Mutating a minibinder against transcription elongation factor GreAB

The target is transcription elongation factor GreAB from Bacteroidota.

Target sequence: MKPVISNSDYTTLKSLIVNCPQHLKTKEIGQLMDELNKAEVVTDKKLGNDVIKINSLFEAEDMSSKKKWKLMLTLPGEANLKEQKISVFSPLGVALIGFKKGMTIQWALPGGMKKIRIVDVVNE

Starting binder sequence: SEKKTLELIEIAKQTQKIIDGIDDLDEKEDVINEIFAKARKAYSPKYTLTINILRAPLIDRVVMERLNQ

A model of the two together, with the target as the first chain:
Amino acid sequence: MKPVISNSDYTTLKSLIVNCPQHLKTKEIGQLMDELNKAEVVTDKKLGNDVIKINSLFEAEDMSSKKKWKLMLTLPGEANLKEQKISVFSPLGVALIGFKKGMTIQWALPGGMKKIRIVDVVNE
Amino acid sequence: SEKKTLELIEIAKQTQKIIDGIDDLDEKEDVINEIFAKARKAYSPKYTLTINILRAPLIDRVVMERLNQ
């Protein structure tokens, strides 16, 4: 399963990773690099409005606990508790970027193996 | 330089230790922001990306902690 990423997000994310000092390249940044290398890159107009991208508001469900989370995906400098913004470099952000409503994603997160369902995506 | 980046990494590690002793999530965020605002003033603008990348996981964890309550 490969993510679908807009041209603008691809360029932004590649630039962030290239400019990231080697000491800062976490496991999550490495995973994001791998996902970008696999990604189907499309023009901004061709990206479906149900696909999670930078600045998407999305709802996700942990399928084991049934907890639902409503979050905005943001650039690292914009992460914020009061607005429930997590960075694209977070474990959840890396896992969900480029995937769409109705998909279930499985991978290892800090709390163990998780199945996460994308319940809703809101893009402007 | 590599020395400045290692200093910033240490600041981030100590920030995690400090906020581990705080129960209130809004206070955790305030402490993180205060420390990283000082770092932004103390280091040249060329370290802004490094500072943002180091701050992000601290905030991301606090957001996820709130969501899991």

All structures and binding effects here come from computer modelling of the interface, not from measurement.

Q: Round 1 gives the starting binder glutamine in place of Leu49 and isoleucine in place of both Val63 and Leu67. What happens?

A: Predicted binding is about the same, and the starting design remains the parent sequence. Position 49 moves from target Asn19 to Leu16, position 63 trades target Gln84 for Asn80, and position 67 stays against target Trp69 and Leu71.

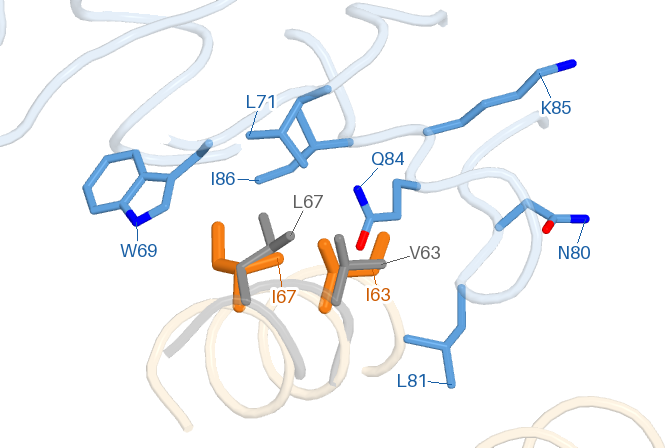
Isoleucine in place of Val63 and Leu67 near target Trp69, Leu71 and Ile86, with old side chains gray, new ones orange and target residues blue. In every panel, a dashed line is a polar contact in that particular model; some don't hold up in repeat predictions, and the text doesn't count them.

Q: What does isoleucine in place of Val63 do alone in round 2?

A: It ranks lower and is dropped. The larger side chain keeps target Leu81 and Ile86 but loses Gln84, and binder Asp60 slips off target Ile86. The extra carbon may disturb the local fit in this sequence.

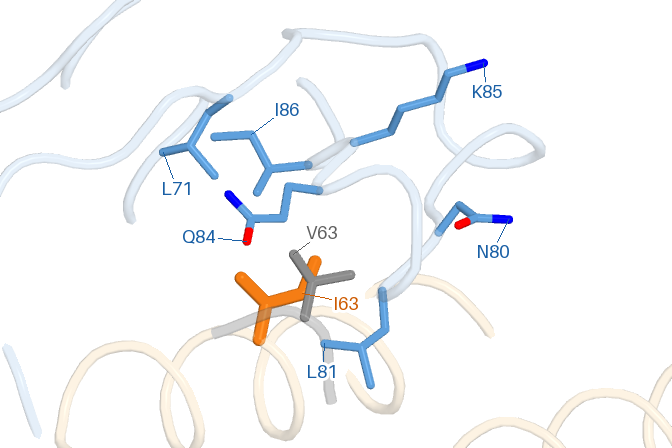
Isoleucine in place of Val63, beside target Leu81, Gln84 and Ile86.

Q: Round 3 puts arginine in place of both Ile9 and Met64, and valine in place of Arg66. How does it fare?

A: Predicted binding is far weaker, so the parent sequence stays. No reliable binding arrangement emerges. Ile9 had rested on target His23 and Leu24, Met64 on target Trp69 and Leu92, and Arg66 on target Leu81. Charged arginine may suit those largely nonpolar patches poorly.

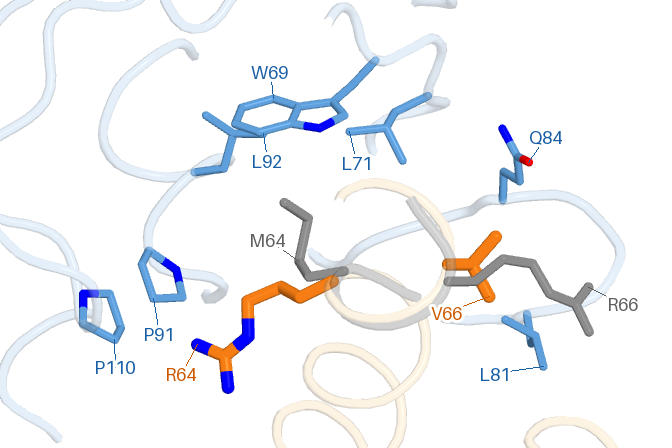
Arginine in place of Met64 and valine in place of Arg66, overlaid on the parent pose near target Trp69, Leu81 and Leu92.

Q: What follows in round 4 from valine in place of Leu6, asparagine in place of Asp26 and glycine in place of Ala56?

A: Computed binding goes down sharply, and none is kept. Position 6 no longer reaches target His23, position 56 only grazes target Pro76, and binder Asp60 loses a hydrogen bond to target Ser87. Glycine removes a packing methyl group and tends to loosen helices, which could contribute.

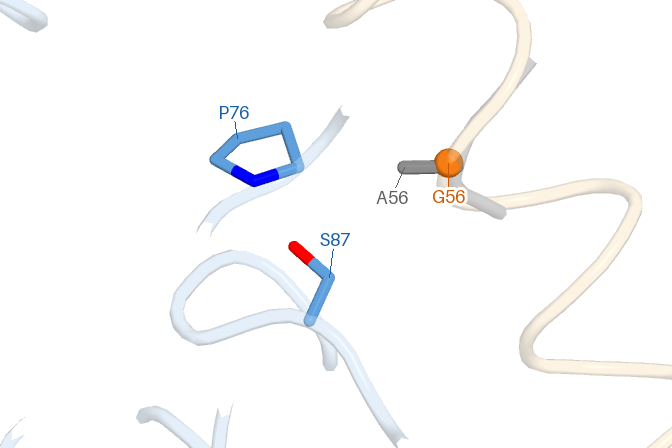
Glycine in place of Ala56, near target Pro76 and Ser87.

Q: Round 5 tries asparagine in place of Asp30, leucine in place of Ala56 and glutamate in place of Gln69. Where does it rank?

A: It ranks far lower and is discarded. Asn30 hydrogen-bonds to target Lys82, and Leu56 reaches beyond target Pro76 to Ser87 and Phe89. However, binder Glu2, Leu6 and Ile9 all leave target His23, so local gains come with distant losses.

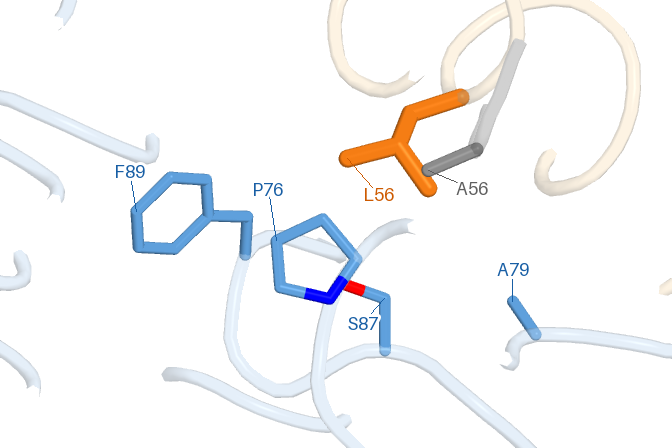
Leucine in place of Ala56, among target Pro76, Ser87 and Phe89.

Q: How about tryptophan in place of Leu54, in round 6?

A: This is a much poorer predicted binder, so leucine stays. Either residue touches target Leu24, but the bulky ring may nudge the binder out of position: its Glu2, Thr50 and Asp60 lose contact with target His23, Leu24 and Ile86, respectively.

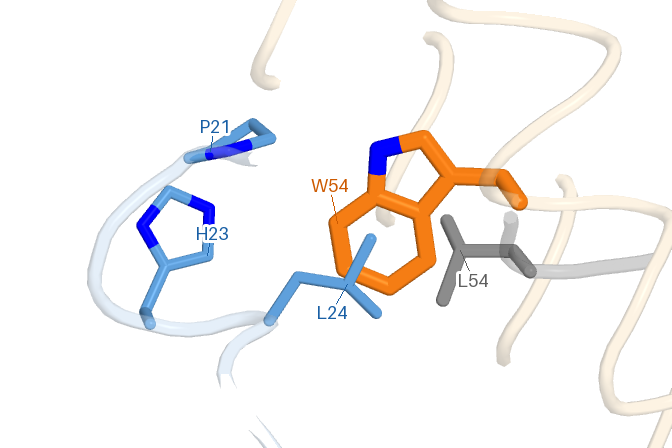
Tryptophan in place of Leu54, beside target Pro21, His23 and Leu24.

Q: Round 7 combines isoleucine in place of Ala56, phenylalanine in place of Leu67 and aspartate in place of Gln69. What results?

A: The combination is expected to reduce affinity greatly and is set aside. The binder shifts, with Ile56 adding target Ser87, Phe89 and Ser90, Phe67 trading target Leu71 for Trp107, and position 69 losing its backbone hydrogen bond to target Lys67. As in round 5, the first helix loses its contacts with target His23, hinting that bulk at 56 displaces it.

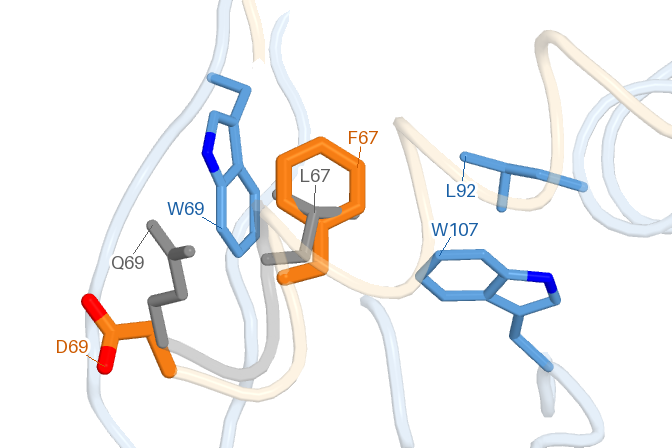
Phenylalanine in place of Leu67 and aspartate in place of Gln69 near target Trp69, Leu92 and Trp107, with the old binder overlaid on the new pose.

Q: In round 8, what is the effect of glutamine in place of Arg55?

A: Computed binding goes down steeply, and arginine is retained. Arg55 hydrogen-bonds to the backbone of target Ala79, whereas the variant cannot be placed with confidence. Arginine's reach and hydrogen-bond donors probably matter here.

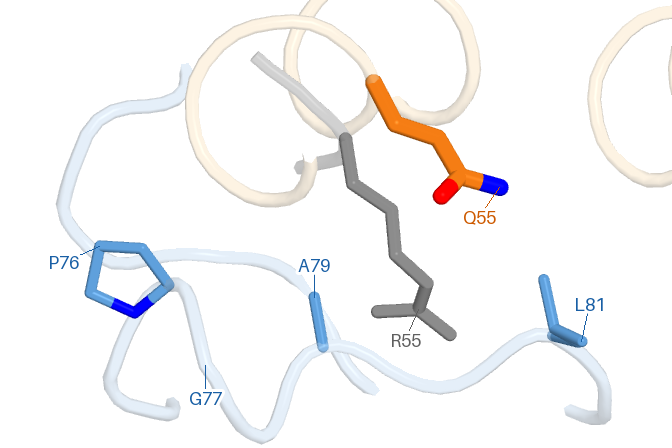
Glutamine in place of Arg55, near target Pro76, Gly77 and Ala79.

Q: Round 9 brings leucine in place of Glu29, isoleucine in place of Arg55 and tryptophan in place of Ile59. How does it compare?

A: It ranks far below the parent sequence, which stands. The new contacts are too uncertain to read. Neither leucine nor isoleucine has a side chain able to replace the hydrogen bonds to the target backbone at Leu81 and Ala79, and tryptophan may crowd target Ala79 and Asn80, where Ile59 sat.

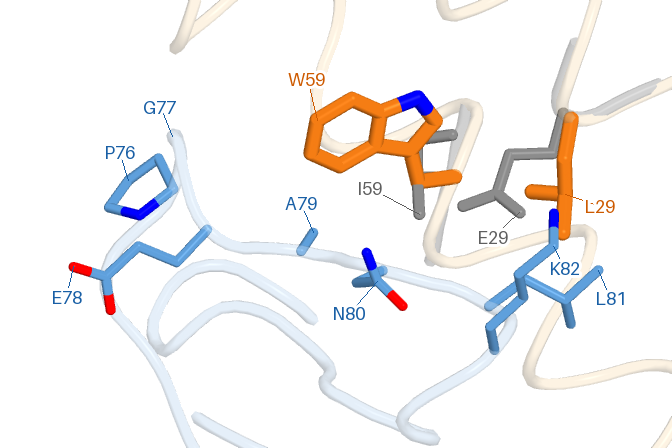
Tryptophan in place of Ile59 and leucine in place of Glu29, overlaid on the parent pose near target Ala79, Asn80 and Leu81.

Q: And round 10, with glutamine in place of Glu29, methionine in place of Arg55 and arginine in place of Met64?

A: Predicted binding is much weaker, and nothing carries forward. There is no dependable pose. Losing Arg55's bond to target Ala79 could be enough, given round 8, though the mutations facing target Leu81 and Trp69 may contribute.

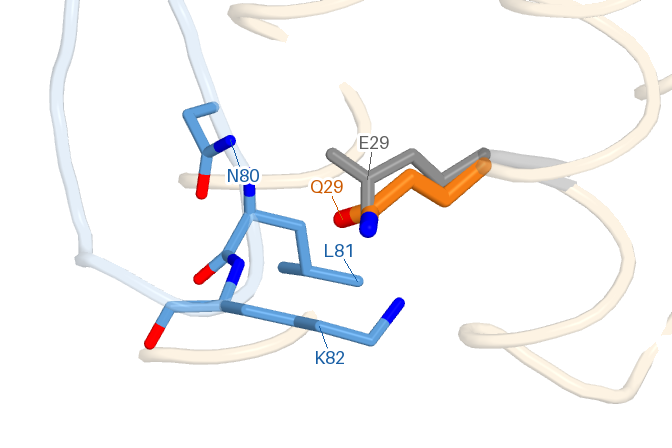
Glutamine in place of Glu29, overlaid on the parent pose beside target Asn80, Leu81 and Lys82.

Q: Round 11 puts arginine in place of Pro57. What happens?

A: Predicted binding is stronger, and this becomes the parent sequence. Proline made no lasting contact, while arginine lies against target Leu24 and hydrogen-bonds to its backbone. Binder Asn52 and Ile53 also gain target Pro76. Both the added reach and the removal of proline from a helix plausibly help.

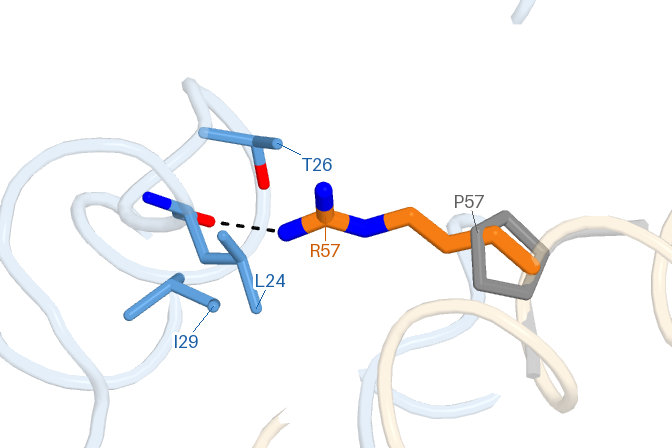
Arginine in place of Pro57, near target Leu24, Thr26 and Ile29.

Q: What comes of round 12, with isoleucine in place of both Val63 and Leu67, and glutamate in place of Met64?

A: Computed binding goes up, and all three join Arg57 in the parent sequence. Ile63 adds target Leu71, while Ile67 exchanges it for target Trp107. Where methionine touched target Trp69 and Leu92, Glu64 meets target Ile86 and Trp107 and hydrogen-bonds to the Leu92 backbone. These neighbours may repack together, so no single mutation earns the credit.

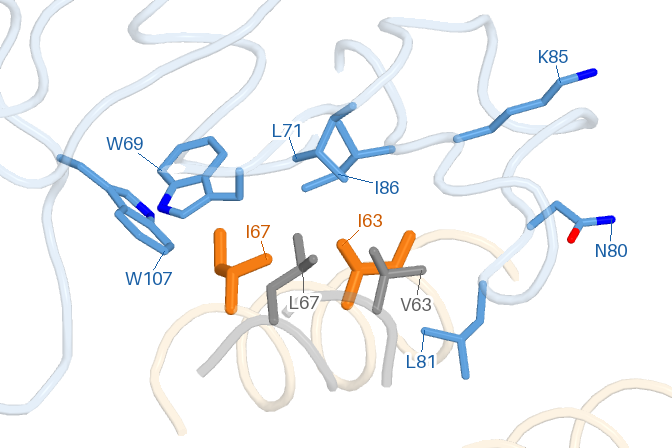
Isoleucine in place of Val63 and Leu67, among target Trp69, Leu71, Ile86 and Trp107.

Q: Round 13 tries tryptophan in place of Thr50, histidine in place of Asp60 and leucine in place of Ile67. How does it fare?

A: It is a poorer predicted binder and is dropped. Trp50 spreads from target Leu24 onto Asn19, Cys20 and Pro21, and binder Leu67 adds backbone hydrogen bonds. But His60 lacks aspartate's hydrogen bonds to target Ser87, and binder Glu29 and Asp30 lose their salt bridges to target Lys82. Those losses may outweigh the gains.

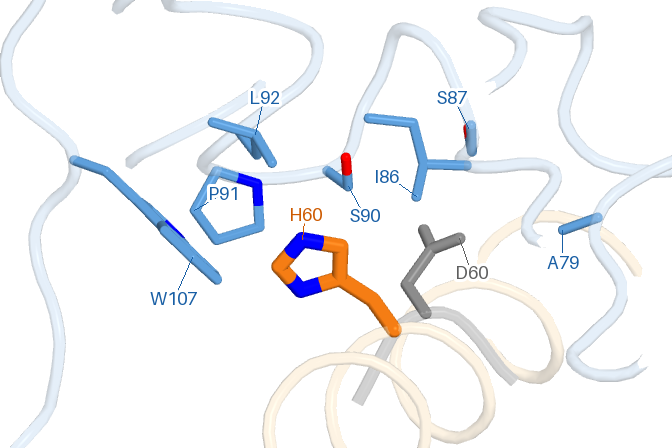
Histidine in place of Asp60, near target Ser87, Ser90 and Pro91.

Q: Where does round 14 land, with glutamine in place of Leu49, valine in place of Thr50 and aspartate in place of Asn52?

A: It ranks about level, leaving the parent sequence unchanged. Gln49 adds a hydrogen bond to the backbone of target Leu16, Val50 adds target Pro21, and position 52 stays on target Gly77. The extra contacts bring no evident benefit.

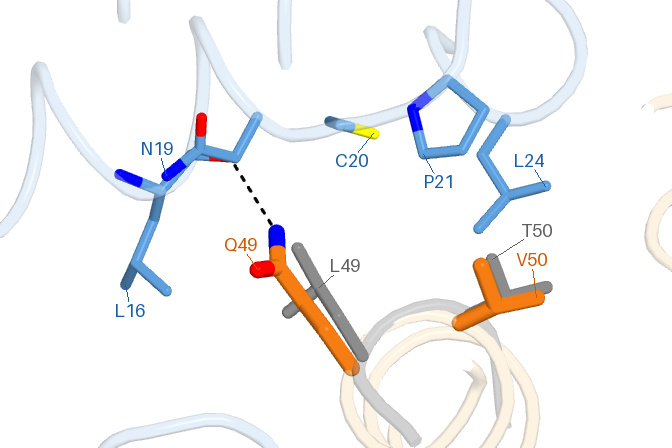
Glutamine in place of Leu49 and valine in place of Thr50, near target Leu16, Asn19 and Pro21.

Q: Round 15 has valine in place of Thr5, glutamate in place of Ile53 and histidine in place of Asn68. What is the effect?

A: The set is expected to reduce affinity and is not kept. Val5 settles on target Pro21, but His68 loses asparagine's contact with target Trp107 and hydrogen bond to Lys114. Ile53 had nestled among target Cys20, Leu24, Pro76 and Phe89. Glutamate keeps only Leu24, probably because charge suits that nonpolar pocket poorly.

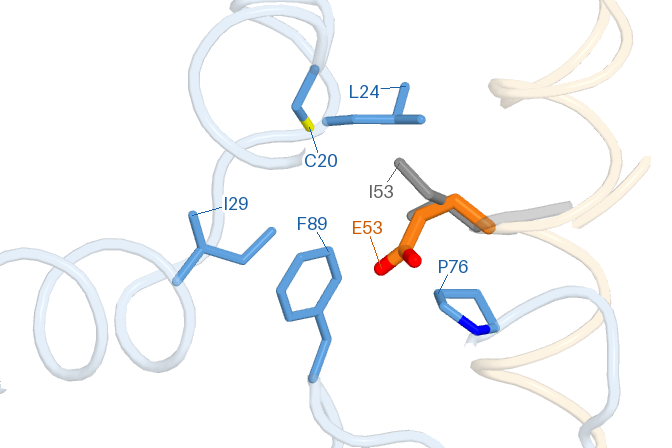
Glutamate in place of Ile53, among target Cys20, Leu24, Pro76 and Phe89.

Q: What about round 16, with isoleucine in place of Ala42, glutamine in place of Leu49 and valine in place of Thr50?

A: Computed binding hardly moves, so the parent sequence stays. Position 42 has no consistent contact either way, Gln49 only brushes target Asn19 where leucine packed, and Val50 touches target Pro21 as well as Leu24.

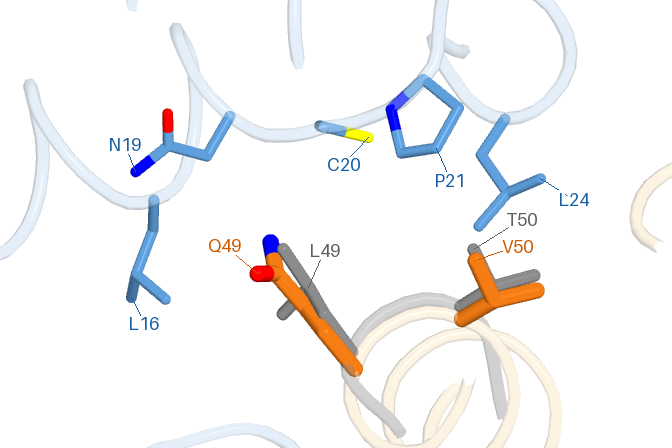
Glutamine in place of Leu49 and valine in place of Thr50, beside target Asn19, Pro21 and Leu24.

The best design is that of round 12, carrying Arg57, Ile63, Glu64 and Ile67. It is a far better predicted binder than the start, with a confidently modelled interface.

Final sequence: SEKKTLELIEIAKQTQKIIDGIDDLDEKEDVINEIFAKARKAYSPKYTLTINILRARLIDRVIEERINQ

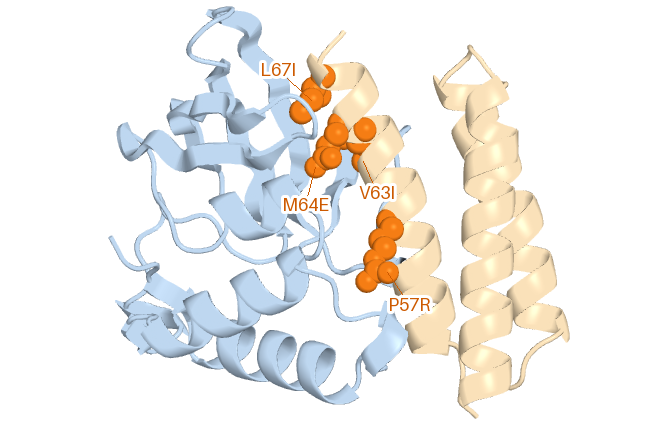
The final complex, with the target pale blue, the binder pale orange and side chains that differ from the start as orange spheres.

The predictions favor a binder whose third helix combines nonpolar packing with hydrogen bonds to the target's backbone. They favor arginine at 55 and 57, reaching target Ala79 and Leu24, and aspartate at 60 for target Ser87. For packing, they favor Ile53 in the pocket by target Phe89, moderately sized Leu54 on target Leu24, and small Ala56 on target Pro76. Binder Ile63, Glu64 and Ile67 are favored as a group around target Trp69, Ile86 and Trp107. In support, acidic Glu29 and Asp30 pair with target Lys82, and the first helix covers target His23.

Binder positions 49, 50 and 52 appear to tolerate modest changes. The clearest things to avoid are replacing Arg55 and putting tryptophan at 54. With less certainty, since these mutations came in groups, the predictions also disfavor glutamate at 53, glycine or larger side chains in place of Ala56, histidine at 60 and arginine at 64.